Engineering an antibody Fv against a bacterial protein-tyrosine-phosphatase

The target is a bacterial protein-tyrosine-phosphatase: MKSFLFVCLGNICRSPTAEAVFKFQAKQAGYDFKVSSAGTGAWHEGEPPDERSIKAGMKRGYDFQGQISRKISQKDFLEYDYILAMDKSNYQDLIMMCPEYLVPKISLFLNFSTGSRLDEVPDPYYGGKDGFNDVLDLIEQASEGLILSLN

The starting Fv has a heavy chain (HC) and a light chain (LC), each numbered sequentially: VH: EVQLQQSGPGLVKPSQTLSLTCAISGDSITSSPSILNWIRQSPSRGLEWLGRTFIGPVQGNDYAVSVKSRITINPDTSKNQFSLQLNSVTPEDTAVYYCARLVFIEGPNEPLTVEEVWGQGTMVTVSS VL: QAVVTQPASVSGSPGQSITISCTGTSSDDVEIDFVSWYQQHPGKAPKLIIYEVSKRPSGISYRFSGSKSGNTASLTISGLQAEDEANYYCSSDGGGMSFGGGTKVTVL

All structures and changes in binding come from computational prediction, not from laboratory measurement.

Trial 1 changes HC V to T at position 103, N to G at 109 and L to V at 112, all in CDR-H3. Only L112 has a steady contact, with target P104. Predicted affinity is essentially unchanged, and the starting design remains the parent. The shorter valine only grazes P104, which suggests some tolerance at this spot.

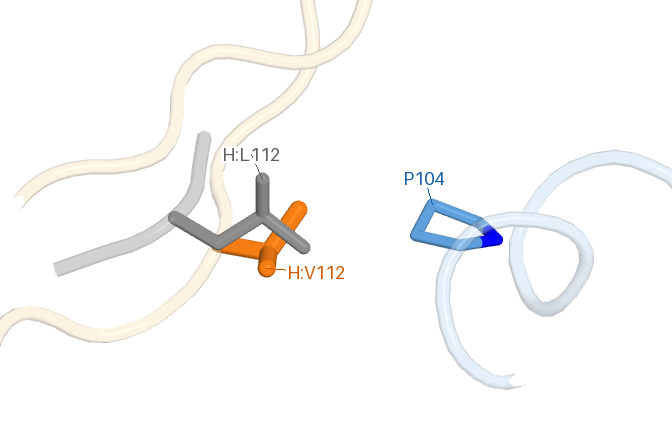
HC L to V at position 112 beside target P104, with the old side chain gray, the new one orange and the target blue. Here and below, any dashes link polar atoms that lie close in one sampled model; a bond that most other predictions lack is treated as absent in the text.

Trial 2 pairs HC G to A at position 60, in CDR-H2, with HC V to T at 103. The glycine only brushes target Q92 and I95. The variant comes out ahead in the prediction and becomes the parent. The alanine rests against both residues, although HC Q59 loses its backbone hydrogen bond to Q92. Since HC T103 makes no steady contact, the added methyl group is the likelier contributor, but it is not tested alone.

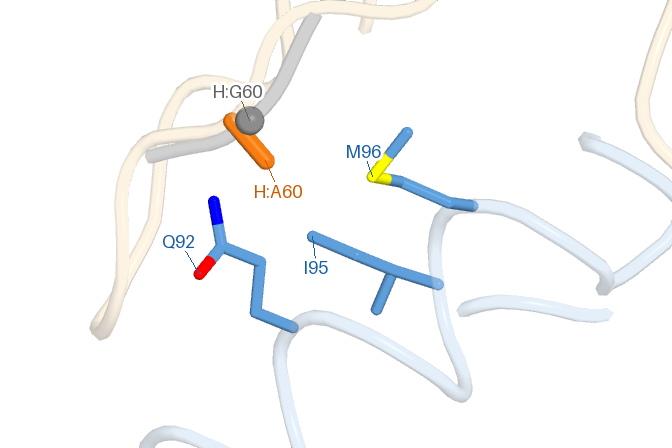
HC G to A at position 60, with target Q92, I95 and M96.

Trial 3 changes HC R to Y at position 52 and LC G to A at 94. The CDR-H2 arginine forms a salt bridge with target E100, while the CDR-L3 glycine grazes target Q74 and M97. Predicted affinity decreases sharply, and the parent stays. The tyrosine lies against target I95 and hydrogen-bonds to its backbone, and the alanine finds no steady partner. Losing the positive charge beside E100 probably outweighs the new contacts.

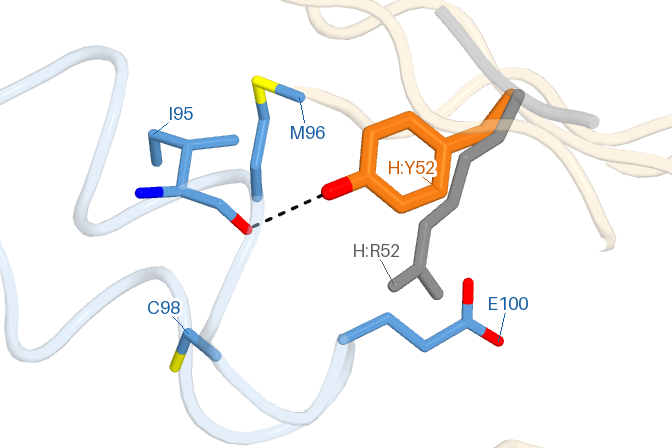
HC R to Y at position 52, with target I95 and E100.

Trial 4 combines HC I to F at position 35 with HC E to R at 116. The CDR-H1 isoleucine touches target E100 and V103. The CDR-H3 glutamate hydrogen-bonds to target Y101 and lies near the like charge of E100. The pair is predicted to stabilize the complex and is carried forward. The phenylalanine additionally reaches target I95, while the arginine keeps the Y101 bond and forms a salt bridge with E100. Broader packing and the switch from repulsion to attraction may both help.

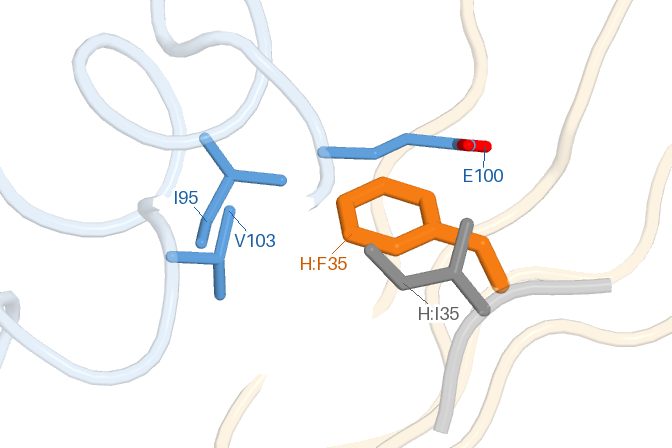
HC I to F at position 35, with target I95, E100 and V103.

Trial 5 changes LC F to S at position 34 and LC D to R at 93. The CDR-L1 phenylalanine covers target Q74, L78, P99 and L102. The CDR-L3 aspartate touches P99 and hydrogen-bonds to the backbone of target E100, close to its negative charge. The variant comes out behind in the prediction and is dropped. The arginine bonds to the backbone of target C98 instead, and the serine makes no lasting contact, probably leaving a largely nonpolar patch uncovered.

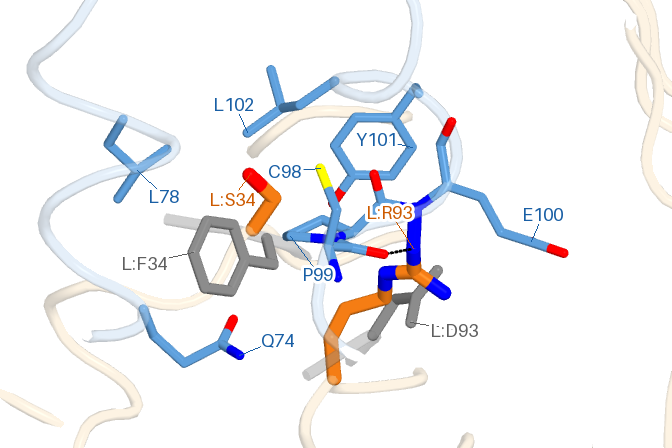
LC F to S at position 34 and D to R at 93, with target L78, C98, P99, E100 and L102.

Trial 6 introduces HC F to Y at position 54 and LC Y to D at 51. The CDR-H2 phenylalanine contacts target Y91, I95 and V103, and the framework tyrosine leans on target Y101. Predicted affinity decreases, so neither is kept. HC Y54 no longer touches Y91. LC D51 touches and hydrogen-bonds to Y101, but LC Y38 and L48 lose their contacts with it. Looser packing around either target tyrosine could be responsible.

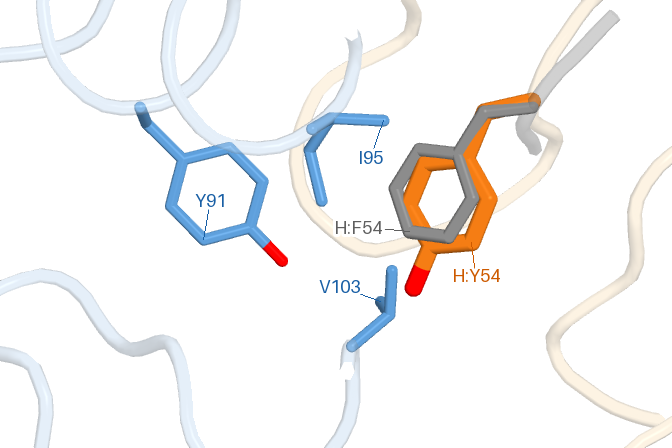
HC F to Y at position 54, with target Y91, I95 and V103.

Trial 7 changes HC V to I at position 58 and LC E to Y at 31. The CDR-H2 valine sits against target K88, Y91 and Q92, while the CDR-L1 glutamate has no steady partner. The prediction is about level, and the parent is retained. Isoleucine meets the same three residues and tyrosine gains no lasting contact, so the extra bulk apparently adds little.

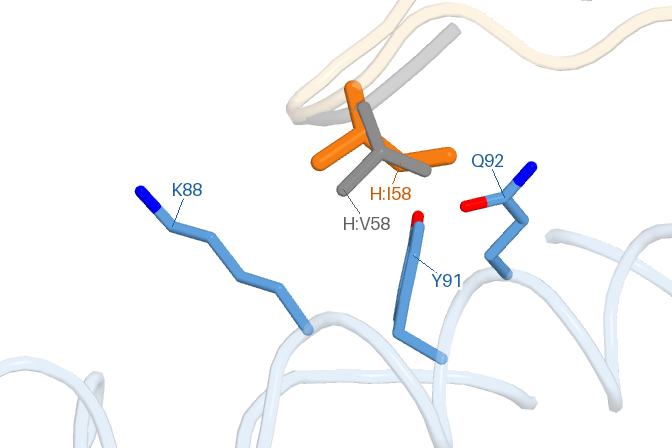
HC V to I at position 58, with target K88, Y91 and Q92.

Trial 8 pairs LC S to A at position 36, in CDR-L1, with LC Y to D at 51. The serine brushes target Y101, against which the tyrosine rests. The pair is predicted to destabilize the complex and is discarded. The alanine has no steady contact, and the aspartate again bonds to Y101 while LC Y38 and L48 disengage. The repetition suggests that this hydrogen bond is a poor exchange for an aromatic ring.

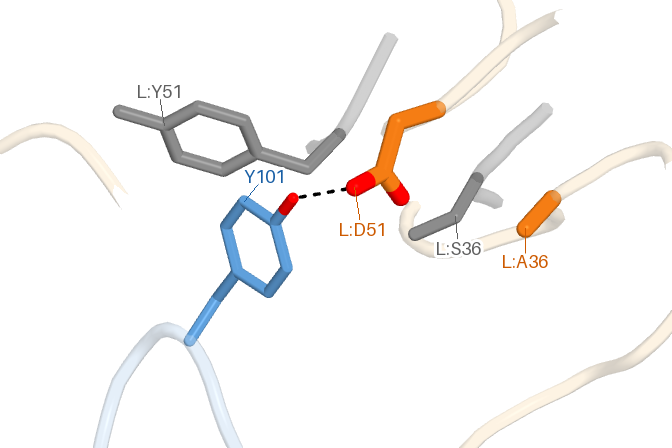
LC Y to D at position 51 and S to A at 36, with target Y101.

Trial 9 changes HC F to D at position 35 and HC V to D at 114. The phenylalanine spans target I95, E100 and V103, and the CDR-H3 valine touches target Y101. Predicted affinity decreases steeply, and the parent stands. The complex cannot be modelled reliably, so the new contacts are unknown. Two carboxylates would plausibly both remove nonpolar packing and repel E100.

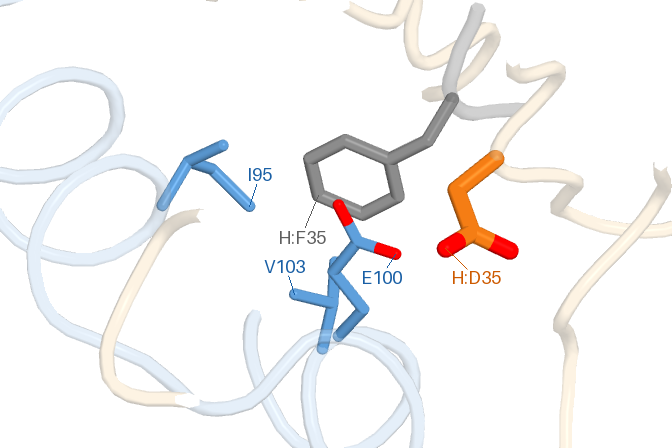
HC F to D at position 35, with target I95, E100 and V103.

Trial 10 combines LC F to W at position 34 with LC Y to E at 51. The phenylalanine contacts target Q74, L78, P99 and L102, and the tyrosine contacts target Y101. The variant falls far behind in the prediction and is set aside. The tryptophan trades Q74 and L78 for Y101. The glutamate still touches Y101, but LC Y38 loses its hydrogen bond there. Both the larger ring and the added charge may disturb the fit.

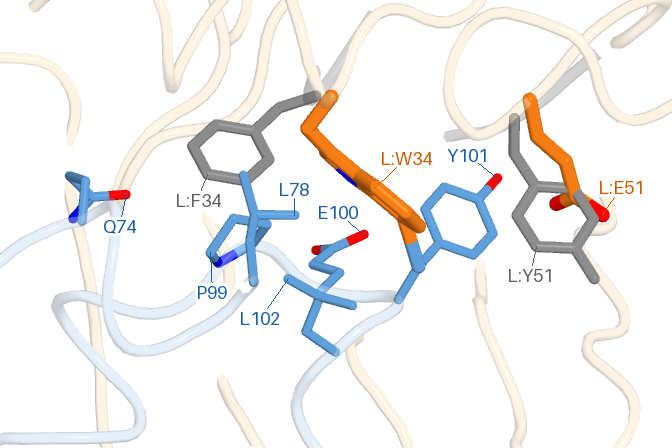
LC F to W at position 34 and Y to E at 51, with target Q74, L78, P99, Y101 and L102.

Trial 11 makes three LC substitutions, one per CDR: D to I at position 33, E to Y at 52 and G to L at 95. The aspartate touches target L78, the glutamate meets target Y101 and L102, and the glycine skims target M96, M97 and C98. Predicted affinity hardly moves, and the parent stays. The isoleucine shifts to target Q74, the tyrosine adds L78 and the leucine settles on M97. These gains may be offset by HC R116 and LC Y38 losing their hydrogen bonds to Y101.

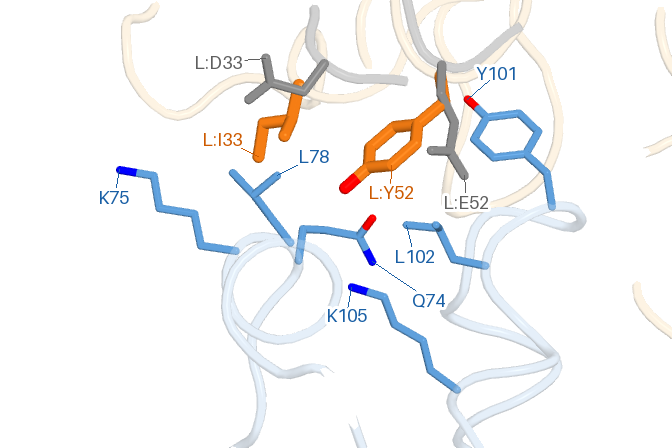
LC E to Y at position 52 and D to I at 33, with target Q74, L78, Y101 and L102.

Trial 12 changes HC T to V at position 103, L to V at 112 and R to E at 116. The threonine has no steady contact, the leucine touches target P104, and the arginine engages target E100 and Y101. Predicted affinity decreases, and the variant is dropped. Both valines match their predecessors' contacts, whereas the glutamate merely grazes Y101. Given the tolerance at 103 and 112 in trial 1, loss of the arginine is the likeliest cause.

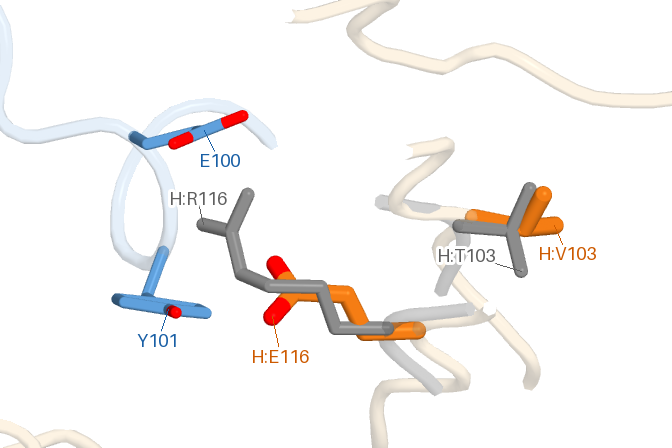
HC R to E at position 116 and T to V at 103, with target E100 and Y101.

Trial 13 pairs HC L to F at position 112 with LC Y to G at 51. The old residues touch target P104 and Y101, respectively. The substitutions are predicted to destabilize the complex and are not kept. The phenylalanine maintains contact with P104, but the glycine offers Y101 nothing, and HC L102, HC R116 and LC Y38 also lose interactions with it. LC Y51 may help hold Y101 among these partners.

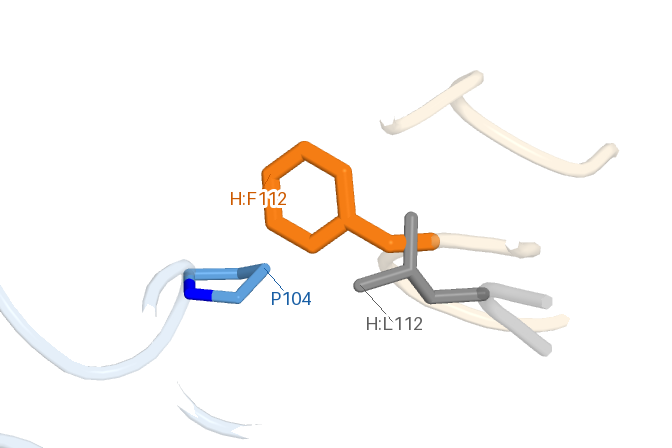
HC L to F at position 112, with target P104.

Trial 14 changes HC P to F at position 57, LC F to W at 34 and LC D to N at 93. On the target, the CDR-H2 proline touches Y91, the phenylalanine covers the patch around L78, and the aspartate holds P99 and the E100 backbone. Predicted affinity decreases greatly, leaving the parent in place. Both new rings keep the old contacts, but the asparagine only brushes P99, and HC N37 also loses its hydrogen bond to E100. A weaker hold on E100 is plausible, although any of the three substitutions could contribute.

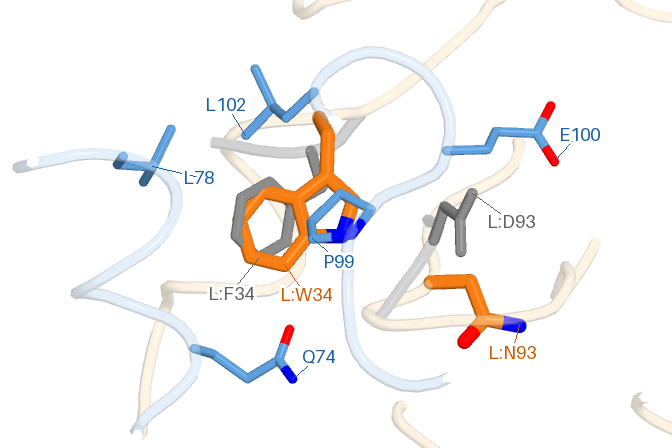
LC F to W at position 34 and D to N at 93, with target Q74, L78, P99, E100 and L102.

Trial 15 introduces HC R to E at position 116, LC V to L at 30 and LC G to N at 94. The arginine bonds to target E100 and Y101, the CDR-L1 valine has no steady contact in this parent, and the glycine grazes target Q74 and M97. The variant comes out behind in the prediction and is discarded. The leucine reaches Q74 and target K75, and the asparagine skims Q74. The glutamate replaces a salt bridge with like charges, which probably dominates.

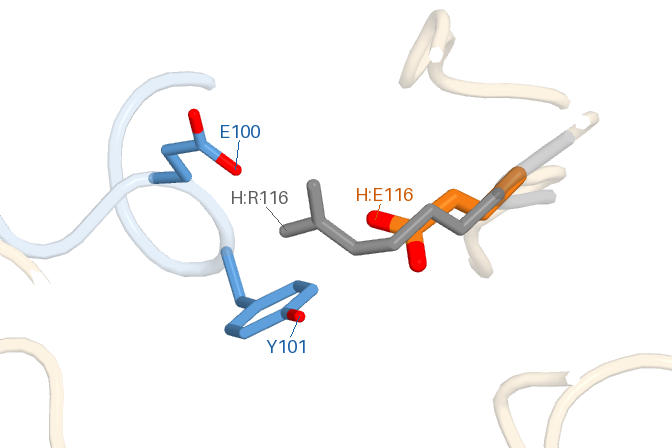
HC R to E at position 116, with target E100 and Y101.

Trial 16 changes HC P to I at position 33, in CDR-H1, along with HC F to Y at 104 and E to Q at 106, in CDR-H3. Only the phenylalanine has steady contacts, with target E100, Y101 and P104. Predicted affinity increases, and the variant becomes the parent. The tyrosine keeps that packing and adds a hydrogen bond to the E100 backbone. The isoleucine grazes target V103 and P104, and the glutamine has no steady partner. The new bond is a reasonable explanation, though it is not isolated.

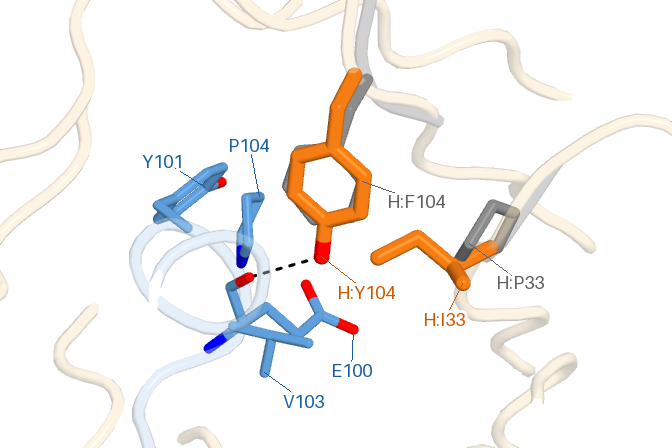
HC F to Y at position 104 and P to I at 33, with target E100, Y101, V103 and P104.

The best design comes from trial 16, carries HC I33, F35, A60, T103, Y104, Q106 and R116 with an unchanged LC, and is far ahead of the start in the prediction: VH: EVQLQQSGPGLVKPSQTLSLTCAISGDSITSSISFLNWIRQSPSRGLEWLGRTFIGPVQANDYAVSVKSRITINPDTSKNQFSLQLNSVTPEDTAVYYCARLTYIQGPNEPLTVERVWGQGTMVTVSS VL: QAVVTQPASVSGSPGQSITISCTGTSSDDVEIDFVSWYQQHPGKAPKLIIYEVSKRPSGISYRFSGSKSGNTASLTISGLQAEDEANYYCSSDGGGMSFGGGTKVTVL

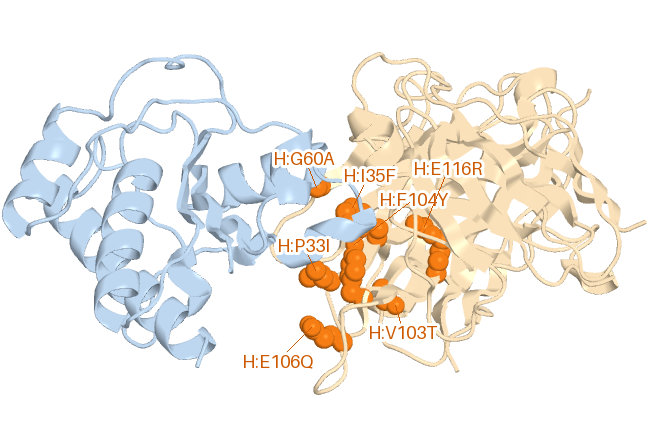
The final complex, with the target pale blue, the binder pale orange and side chains that differ from the start as orange spheres.

The predictions favor a binder that surrounds target E100 and Y101. Around E100, they favor positive charges at HC 52 and 116, with hydrogen bonds from HC N37, HC Y104 and LC D93. Around Y101, they favor an aromatic ring at LC 51, nonpolar packing from HC L102, HC V114 and LC L48, and hydrogen bonds from HC R116 and LC Y38. On the flanks, phenylalanines at HC 35 and 54 cover target I95 and V103, helped at I95 by HC A60, while LC F34 covers target L78, P99 and L102.

Variants fare worse in the prediction when they put acids at HC 35, 114 or 116, replace HC R52, LC Y51 or LC D93, or exchange LC F34 for serine or tryptophan. Because every trial combines substitutions, these preferences are inferences, best supported where a pattern recurs, as at HC 116, LC 34 and LC 51.